Sequence edits in a minibinder against Cas2

The target is the CRISPR-associated endoribonuclease Cas2.

Target sequence: MFLAIVSYDVCTRTPEGRRRLRQVARACEDYGQRVQNSVFECWVSSENFLMLRKRLVDIMDAGEDSVRIYFLGERWKGRVEHLGVKSVLDPQGPLIL

Starting binder sequence: SKKYRRYVKLAKVVIIAGQYLRKGDYKKLRKYAKSAIKKAKNKKFRKNLKSLYKDLKKAKNRREVRKAIENFIYNSVKAFGLYKQLPFLLSILN

Computed backbone of the complex, before any changes:
């Protein structure tokens, strides 16, 4: 068993995107507990993690969604896996309020 | 272990803050920091969260928001002796 934290950003401009958001959230709820909007804490076996990861990949749109999976194992070394779009905001750009 | 639980608690705050940073939703980031202060039981961690909240209120752009989170990471790593985890914790913000 290991700790994985799932953080997702699903594009919801369309009804299809809103559906994917609900499906991603449901998939995460089946394996863990919500700790913030779009962030879940999952304590999983390797088998359950692979099933969760496959569900997320099957639901998401890699062209406009992103999912990050942070592995916080007992080795104290963190690792991140990033799925989908990597967005980079302009550091000089205005803050969104 | 106690140190591992502190690492997990710190990592969760950084992951959530990083998510808001990337989305540019700084109002929700400030709100989250304020809520995290109320939930923190460790005195040093709570102090560091208060400093984060104060810095987030003053930030004028994304660079200053990122700097505020980085300073929170440095201070909390120092407080908990998590120096080996510092590179990973900083990478969460990328």
């Amino acid at each position: 068993m290991f700790l994985a934290i799932v953080s997702y950003d699903v594009c919801t401009r369309t009804p299809e995107g809103r559906r994917r958001l609900r499906q991603v959230a449901r998939a995460c709820e089946d394996y863990g507990q919500r700790v913030q909007n779009s962030v879940f804490e999952c304590w999983v076996s390797s088998e359950n993690f692979l099933m969760l990861r496959k569900r997320l990949v099957d639901i998401m749109d890699a062209g406009e969604d992103s999912v990050r999976i942070y592995f916080l194992g007992e080795r104290w070394k963190g690792r991140v896996e990033h799925l989908g779009v990597k967005s980079v905001l302009d550091p000089q750009g205005p803050l969104i309020l | 272990s106690k140190k591992y639980r502190r690492y997990v608690k710190l990592a969760k705050v950084v992951i959530i803050a990083g998510q808001y940073l990337r989305k540019g939703d700084y109002k929700k980031l400030r709100k989250y920091a304020k809520s995290a202060i109320k939930k923190a039981k460790n005195k040093k961690f709570r102090k560091n969260l208060k400093s984060l909240y104060k810095d987030l209120k003053k930030a004028k752009n994304r660079r200053e928001v990122r700097k505020a989170i980085e300073n929170f990471i440095y201070n909390s790593v120092k407080a908990f002796g998590l120096y080996k985890q510092l590179p990973f914790l900083l990478s969460i913000l990328n």

All structures and binding effects described here are computed predictions, and none has been measured.

The first trial applies Gln19Met/Lys67Arg to the starting binder. Gln19, in helix 1, hydrogen-bonds to the target's Ser7 and the backbone of its Tyr8, while Lys67, in helix 4, has no stable contact. Were the binder to take on both edits, the predicted result would be improved binding, and this variant becomes the working design. Met19 gives up the hydrogen bonds and rests against the target's Val39, and Arg67 stays off the interface. A flexible nonpolar chain may suit this spot because it covers the valine without burying a polar group, although neither edit is tested alone.

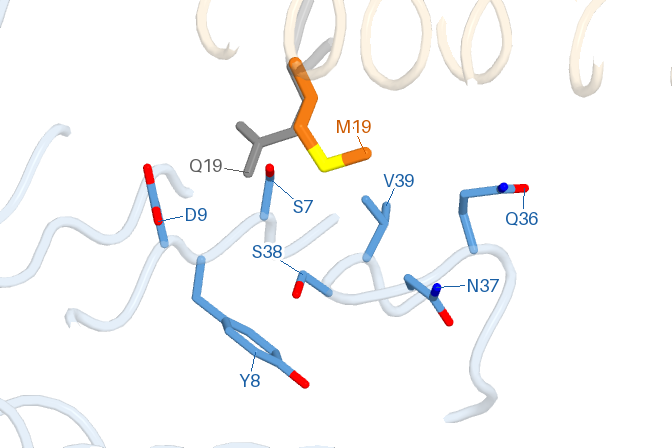
Gln19Met near the target's Ser7, Tyr8 and Val39, with the old side chain in gray, the new one in orange and target residues in blue. Dashes in these pictures mark polar contacts in a single prediction; only those that persist from model to model count as bonds in the text.

The next trial is Tyr7Phe/Asn61Ser. Tyr7, in helix 1, lies against the target's Leu72 and Trp76, and the loop residue Asn61 grazes its Leu95. The pair is classified as roughly neutral for predicted affinity and is not retained. Phe7 keeps Leu72 but loses Trp76, while Ser61 brushes the target's Gly93 and Leu95. The tyrosine hydroxyl therefore seems dispensable when the ring remains.

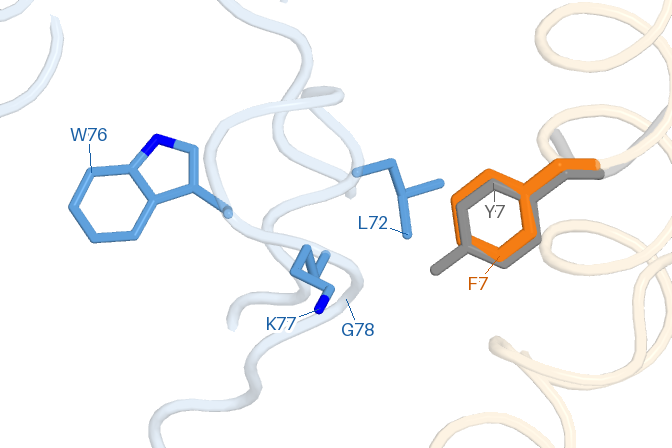
Tyr7Phe beside the target's Leu72 and Trp76.

Val65Leu/Phe88Arg alters a helix 4 valine that just reaches the target's Leu95 and a helix 5 phenylalanine that sits against its Tyr70, Leu72, Gly78 and Arg79. In the prediction, these edits lower affinity sharply, and they are discarded. No reliable bound arrangement emerges. Arginine would bring a positive charge into a largely nonpolar site beside the target's Arg79, a plausible cause, though the larger Leu65 may contribute.

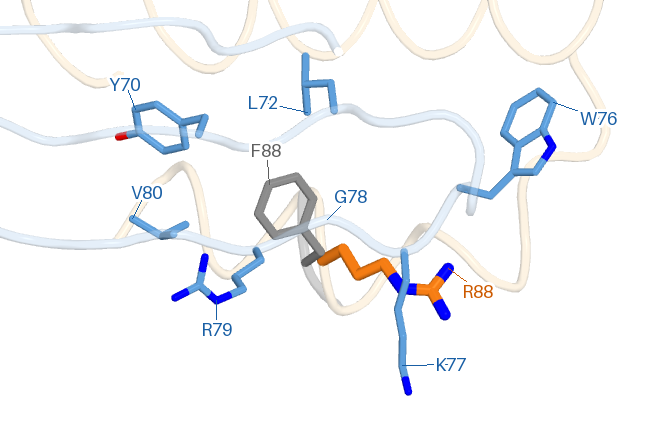
Phe88Arg, overlaid on the earlier design's pose, near the target's Tyr70, Leu72, Gly78 and Arg79.

Asn61Ser is then tried alone, replacing the loop asparagine that skims the target's Leu95. It appears to have essentially no effect on modelled binding, so the working design stands. Ser61 makes no lasting contact, which suggests that the original touch is worth little.

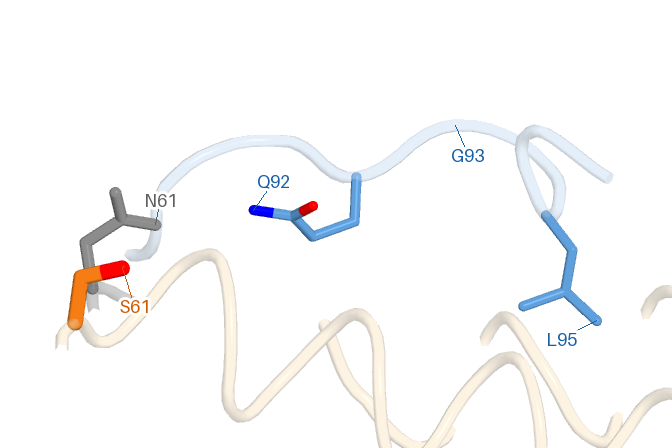
Asn61Ser near the target's Gln92, Gly93 and Leu95.

Ile16Lys/Arg22Ile changes two residues of helix 1. Ile16 presses against the target's Gln36 and Val39, and Arg22 lies along its Arg68 despite their like charges. What the pair produces is much weaker predicted binding, and it is set aside. The variant cannot be placed on the target with confidence. Any relief of charge repulsion may be outweighed by putting lysine on a nonpolar contact, but the two effects cannot be separated.

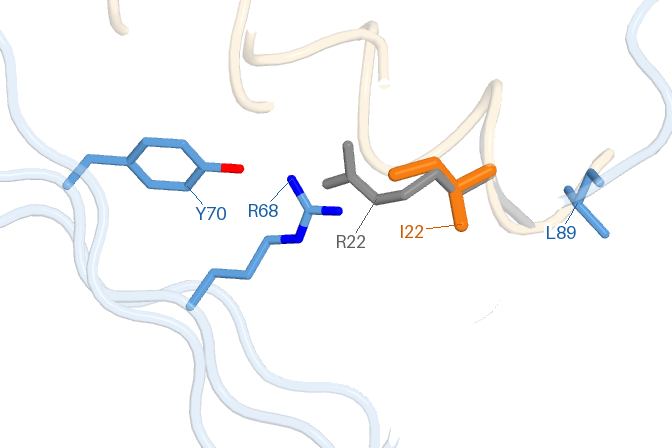
Arg22Ile, overlaid on the earlier design's pose, near the target's Arg68 and Tyr70.

Lys12Ile/Tyr20Met also falls in helix 1. Lys12 touches the target's Ile5 and forms a salt bridge with its Glu41, while Tyr20 both leans on and hydrogen-bonds to its Gln36. Were the binder to adopt these edits, little change in binding would be expected, and they are not kept. Ile12 still meets Ile5 and Met20 still meets Gln36, but both polar interactions disappear. Packing may matter more than polar pairing at these positions, unless a gain at one hides a loss at the other.

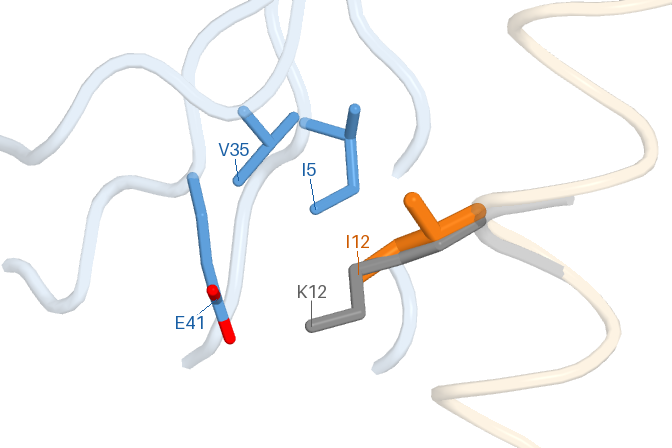
Lys12Ile beside the target's Ile5, Val35 and Glu41.

Lys84Glu reverses the charge of a helix 5 residue with no persistent target contact. The prediction classes it as affinity-reducing, and Lys84 stays. Glu84 is likewise out of contact, while elsewhere the binder's Tyr26 loses its hold on the target's Leu95. The effect seems indirect, and the local contacts do not explain it.

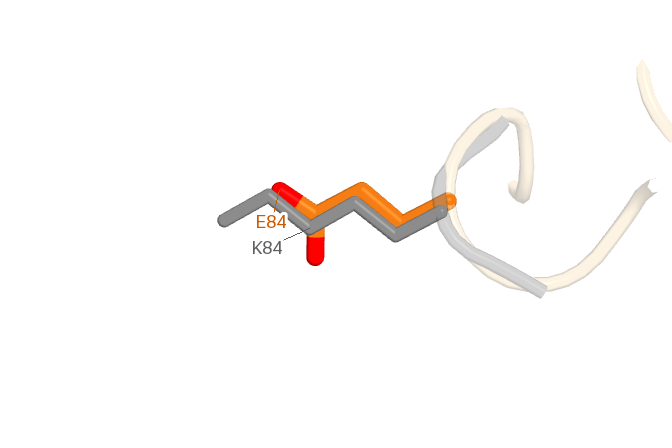
Lys84Glu, with no target residue close enough to be drawn.

Tyr32Phe/Phe88His edits a helix 2 tyrosine that rests on the target's Gln36, along with the phenylalanine that spans its Tyr70, Leu72, Gly78 and Arg79. Together the edits cut computed affinity severely, and neither is carried forward. Phe32 only grazes Gln36. His88 keeps Gly78 and Arg79 and adds a hydrogen bond to the Gly78 backbone, but it loses Tyr70 and Leu72. The smaller, more polar ring probably covers this hydrophobic surface poorly, and the looser contact at position 32 may add to the cost.

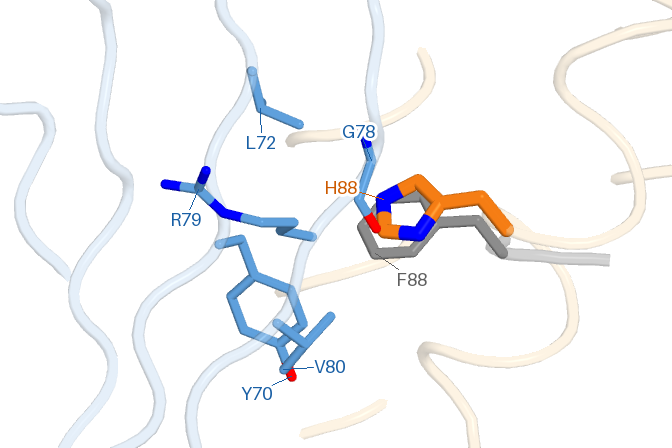
Phe88His among the target's Tyr70, Leu72, Gly78 and Arg79.

Tyr7Ala/Phe88His pairs the same histidine with removal of the helix 1 ring that contacts the target's Leu72 and Trp76. This combination appears to impair modelled binding and is dropped. Ala7 loses both contacts, and His88 shifts to the target's Trp76, Lys77 and Gly78, hydrogen-bonding to the Lys77 backbone. The binder's Ala11 and Leu89 now reach Trp76 while its Lys3 and Tyr4 leave it. The binder's Val8 also parts from the target's Leu3, and its Lys12 packs more closely with the target's Glu41. This rearrangement apparently fails to replace what the two original rings supply.

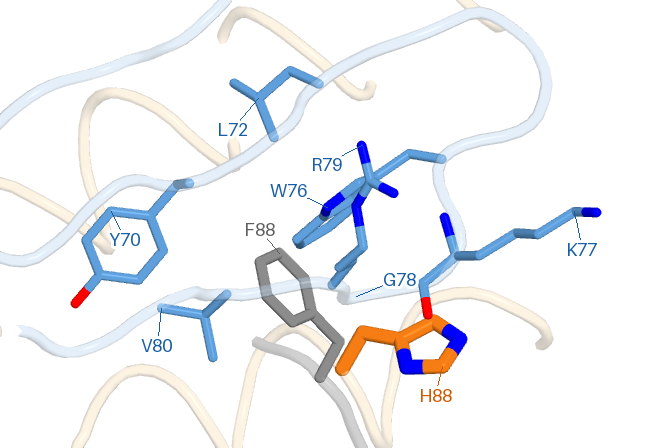
Phe88His near the target's Leu72, Trp76, Lys77 and Gly78.

Phe88Asp changes only the helix 5 ring that lies against the target's Tyr70, Leu72, Gly78 and Arg79. What it produces is far weaker computed binding, so Phe88 remains. The complex has no dependable predicted geometry. Although aspartate could in principle pair with Arg79, this isolated edit suggests that the site needs a large nonpolar surface, in agreement with the arginine and histidine variants.

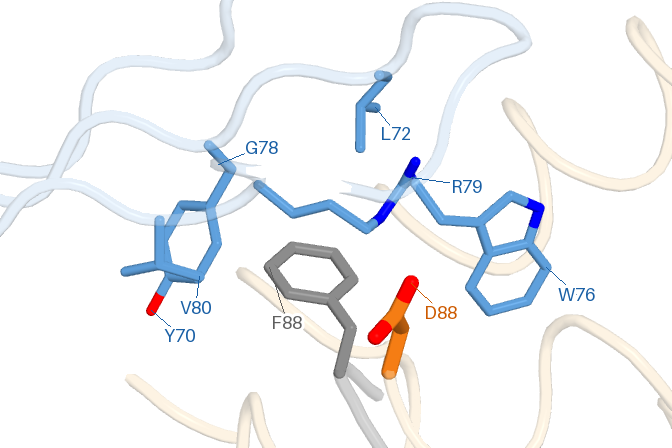
Phe88Asp near the target's Tyr70, Leu72 and Arg79.

Ile15Met/Tyr26Gln replaces a helix 1 isoleucine that contacts the target's Ile5 and Tyr70, and a helix 2 tyrosine that contacts its Leu95. Were the binder to carry both, a large loss of binding would be predicted, and the working design is unchanged. No convincing complex is obtained. Methionine may fit the strand surface less well than branched isoleucine, or glutamine may be a poor partner for leucine.

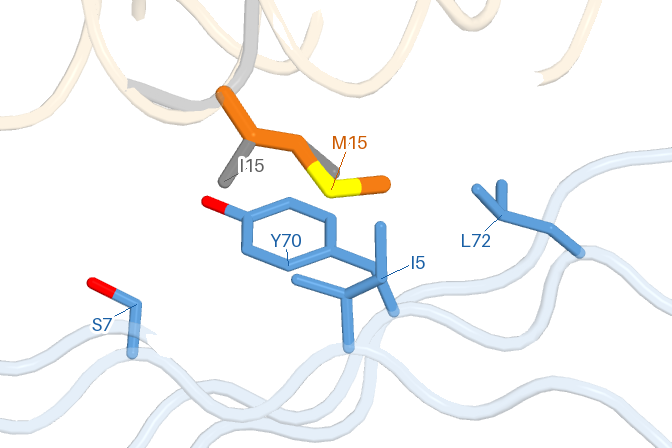
Ile15Met, overlaid on the earlier design's pose, beside the target's Ile5 and Tyr70.

In Val8Phe/Gly24Asp, the helix 1 valine touches the target's Leu3 and the loop glycine just reaches its Leu89. The variant is classified as strongly affinity-reducing in the prediction and is not adopted. Its position on the target is uncertain. Phenylalanine could crowd a space suited to valine, and aspartate could strain a turn that relies on glycine's flexibility.

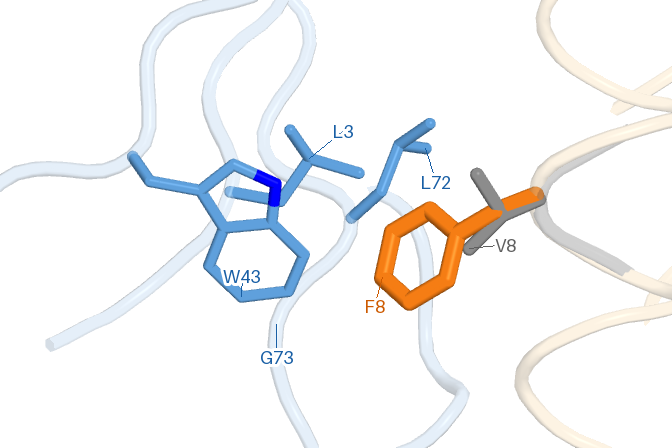
Val8Phe, overlaid on the earlier design's pose, near the target's Leu3, Trp43 and Leu72.

Tyr4Ile replaces a helix 1 residue that hydrogen-bonds to the backbone of the target's Leu72 and lies against its Gly73 and Trp76. The edit lowers predicted affinity and is left behind. Ile4 retains only the Trp76 contact. Hydrophobicity alone seems insufficient here, probably because tyrosine has both the reach and the hydroxyl to engage the target's loop.

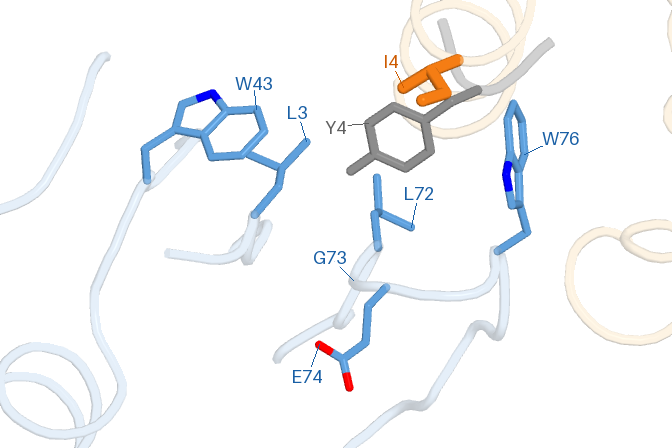
Tyr4Ile beside the target's Leu72, Gly73 and Trp76.

Arg6Asn/Lys28Gln/Asn61Ser/Asn75Lys spans helices 1, 2 and 4 and a loop. Of the old residues, only Asn61 approaches the target, lightly, at Leu95. The set appears to improve computed binding and gives the new working design. None of the new residues holds a target contact, so the interface offers no explanation. Asn61Ser is about neutral alone, which points toward the other edits or the combination, perhaps acting through the binder's fold or surface charge.

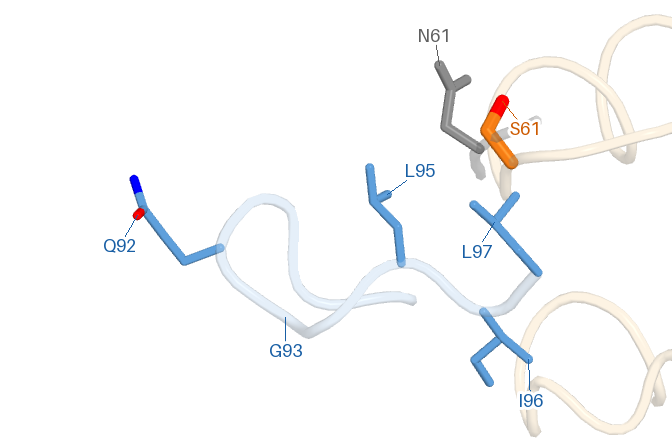
Asn61Ser near the target's Gly93, Leu95 and Leu97.

Ile16Gln/Arg62Lys edits the helix 1 contact with the target's Gln36 and Val39, and a helix 4 arginine that rests against its Leu89. What results is much weaker predicted binding, and both edits are rejected. A bound arrangement cannot be assigned reliably. Because Arg62Lys preserves charge, suspicion falls on Gln16, which like the earlier lysine puts a polar group on a nonpolar contact. Position 16 is never edited alone, however.

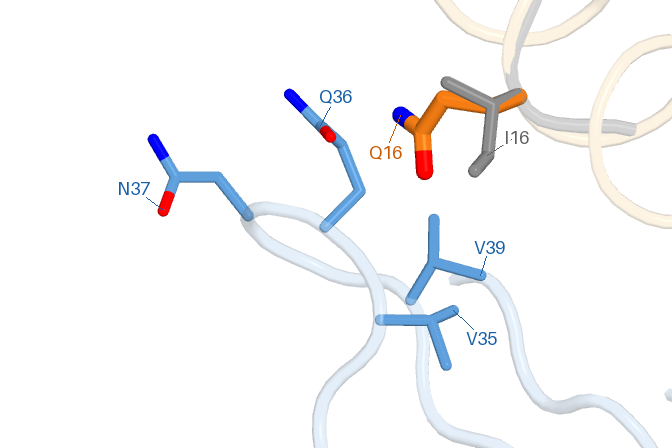
Ile16Gln, overlaid on the earlier design's pose, beside the target's Gln36 and Val39.

Tyr74Arg alters a helix 4 residue that has no regular contact with the target. Were the binder to take it on, improved binding would be expected, and it joins the working design. Arg74 makes no stable contact either. The gain belongs to this edit, but the contacts do not reveal its cause.

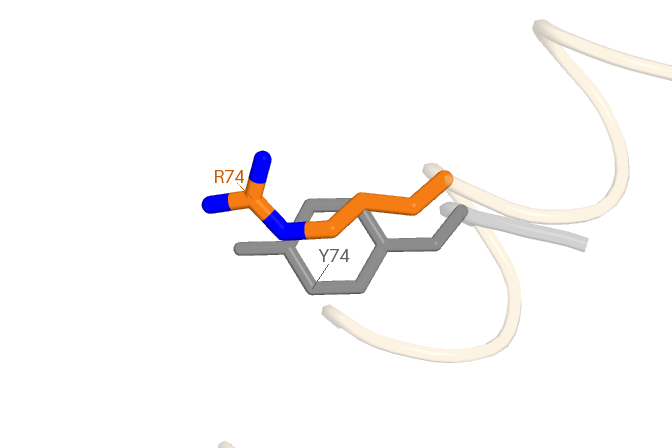
Tyr74Arg, with no target residue within drawing range.

Ser51Ala/Tyr53Leu changes two helix 3 residues, neither in sustained contact with the target. The pair is classified as enhancing predicted affinity and is carried forward. Both new residues remain off the interface. Alanine and leucine favor helical structure, so a steadier helix 3 is a possible reason.

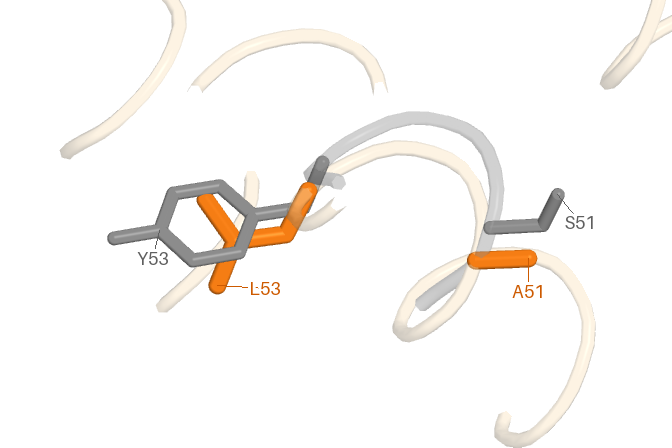
Ser51Ala/Tyr53Leu, with no target residue near enough to be shown.

This variant is the best design overall, with a confidently modelled interface and far better predicted binding than the starting binder. It carries Arg6Asn/Gln19Met/Lys28Gln/Ser51Ala/Tyr53Leu/Asn61Ser/Lys67Arg/Tyr74Arg/Asn75Lys, of which only Met19 holds a steady target contact.

Final binder sequence: SKKYRNYVKLAKVVIIAGMYLRKGDYKQLRKYAKSAIKKAKNKKFRKNLKALLKDLKKAKSRREVRRAIENFIRKSVKAFGLYKQLPFLLSILN

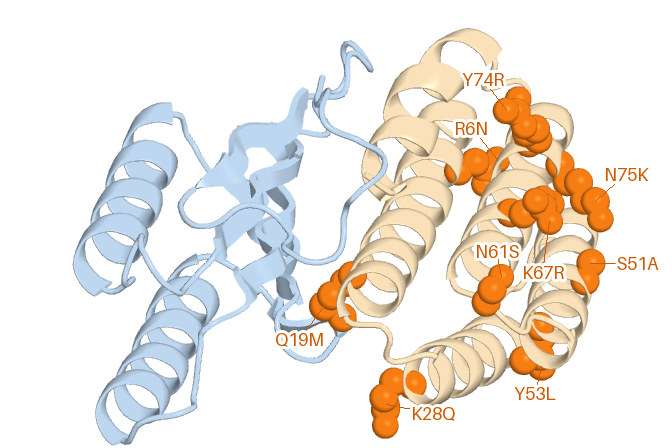
The final complex, with the target in pale blue, the binder in pale orange and side chains that differ from the start as orange spheres.

Against Cas2, the predictions favor a binder whose helix 1 lays nonpolar side chains across the target's strands: Val8 on Leu3, Ile15 on Ile5 and Tyr70, Ile16 on Gln36 and Val39, and Met19 on Val39. The evidence for these choices comes from paired edits. At the target's Leu72 to Arg79 segment they favor aromatic rings, most clearly the binder's Phe88 and its hydrogen-bonding Tyr4, and probably either tyrosine or phenylalanine at position 7. Binder positions 12 and 20 seem to tolerate the loss of their polar interactions when packing is preserved.

The modelled outcomes argue against charged or polar residues at binder position 88, isoleucine at 4 and glutamate at 84, and less certainly against polar residues at 16 and extra bulk at 8. They favor keeping the aromatic and aliphatic contacts intact while exploring positions off the interface, where most of the retained edits lie.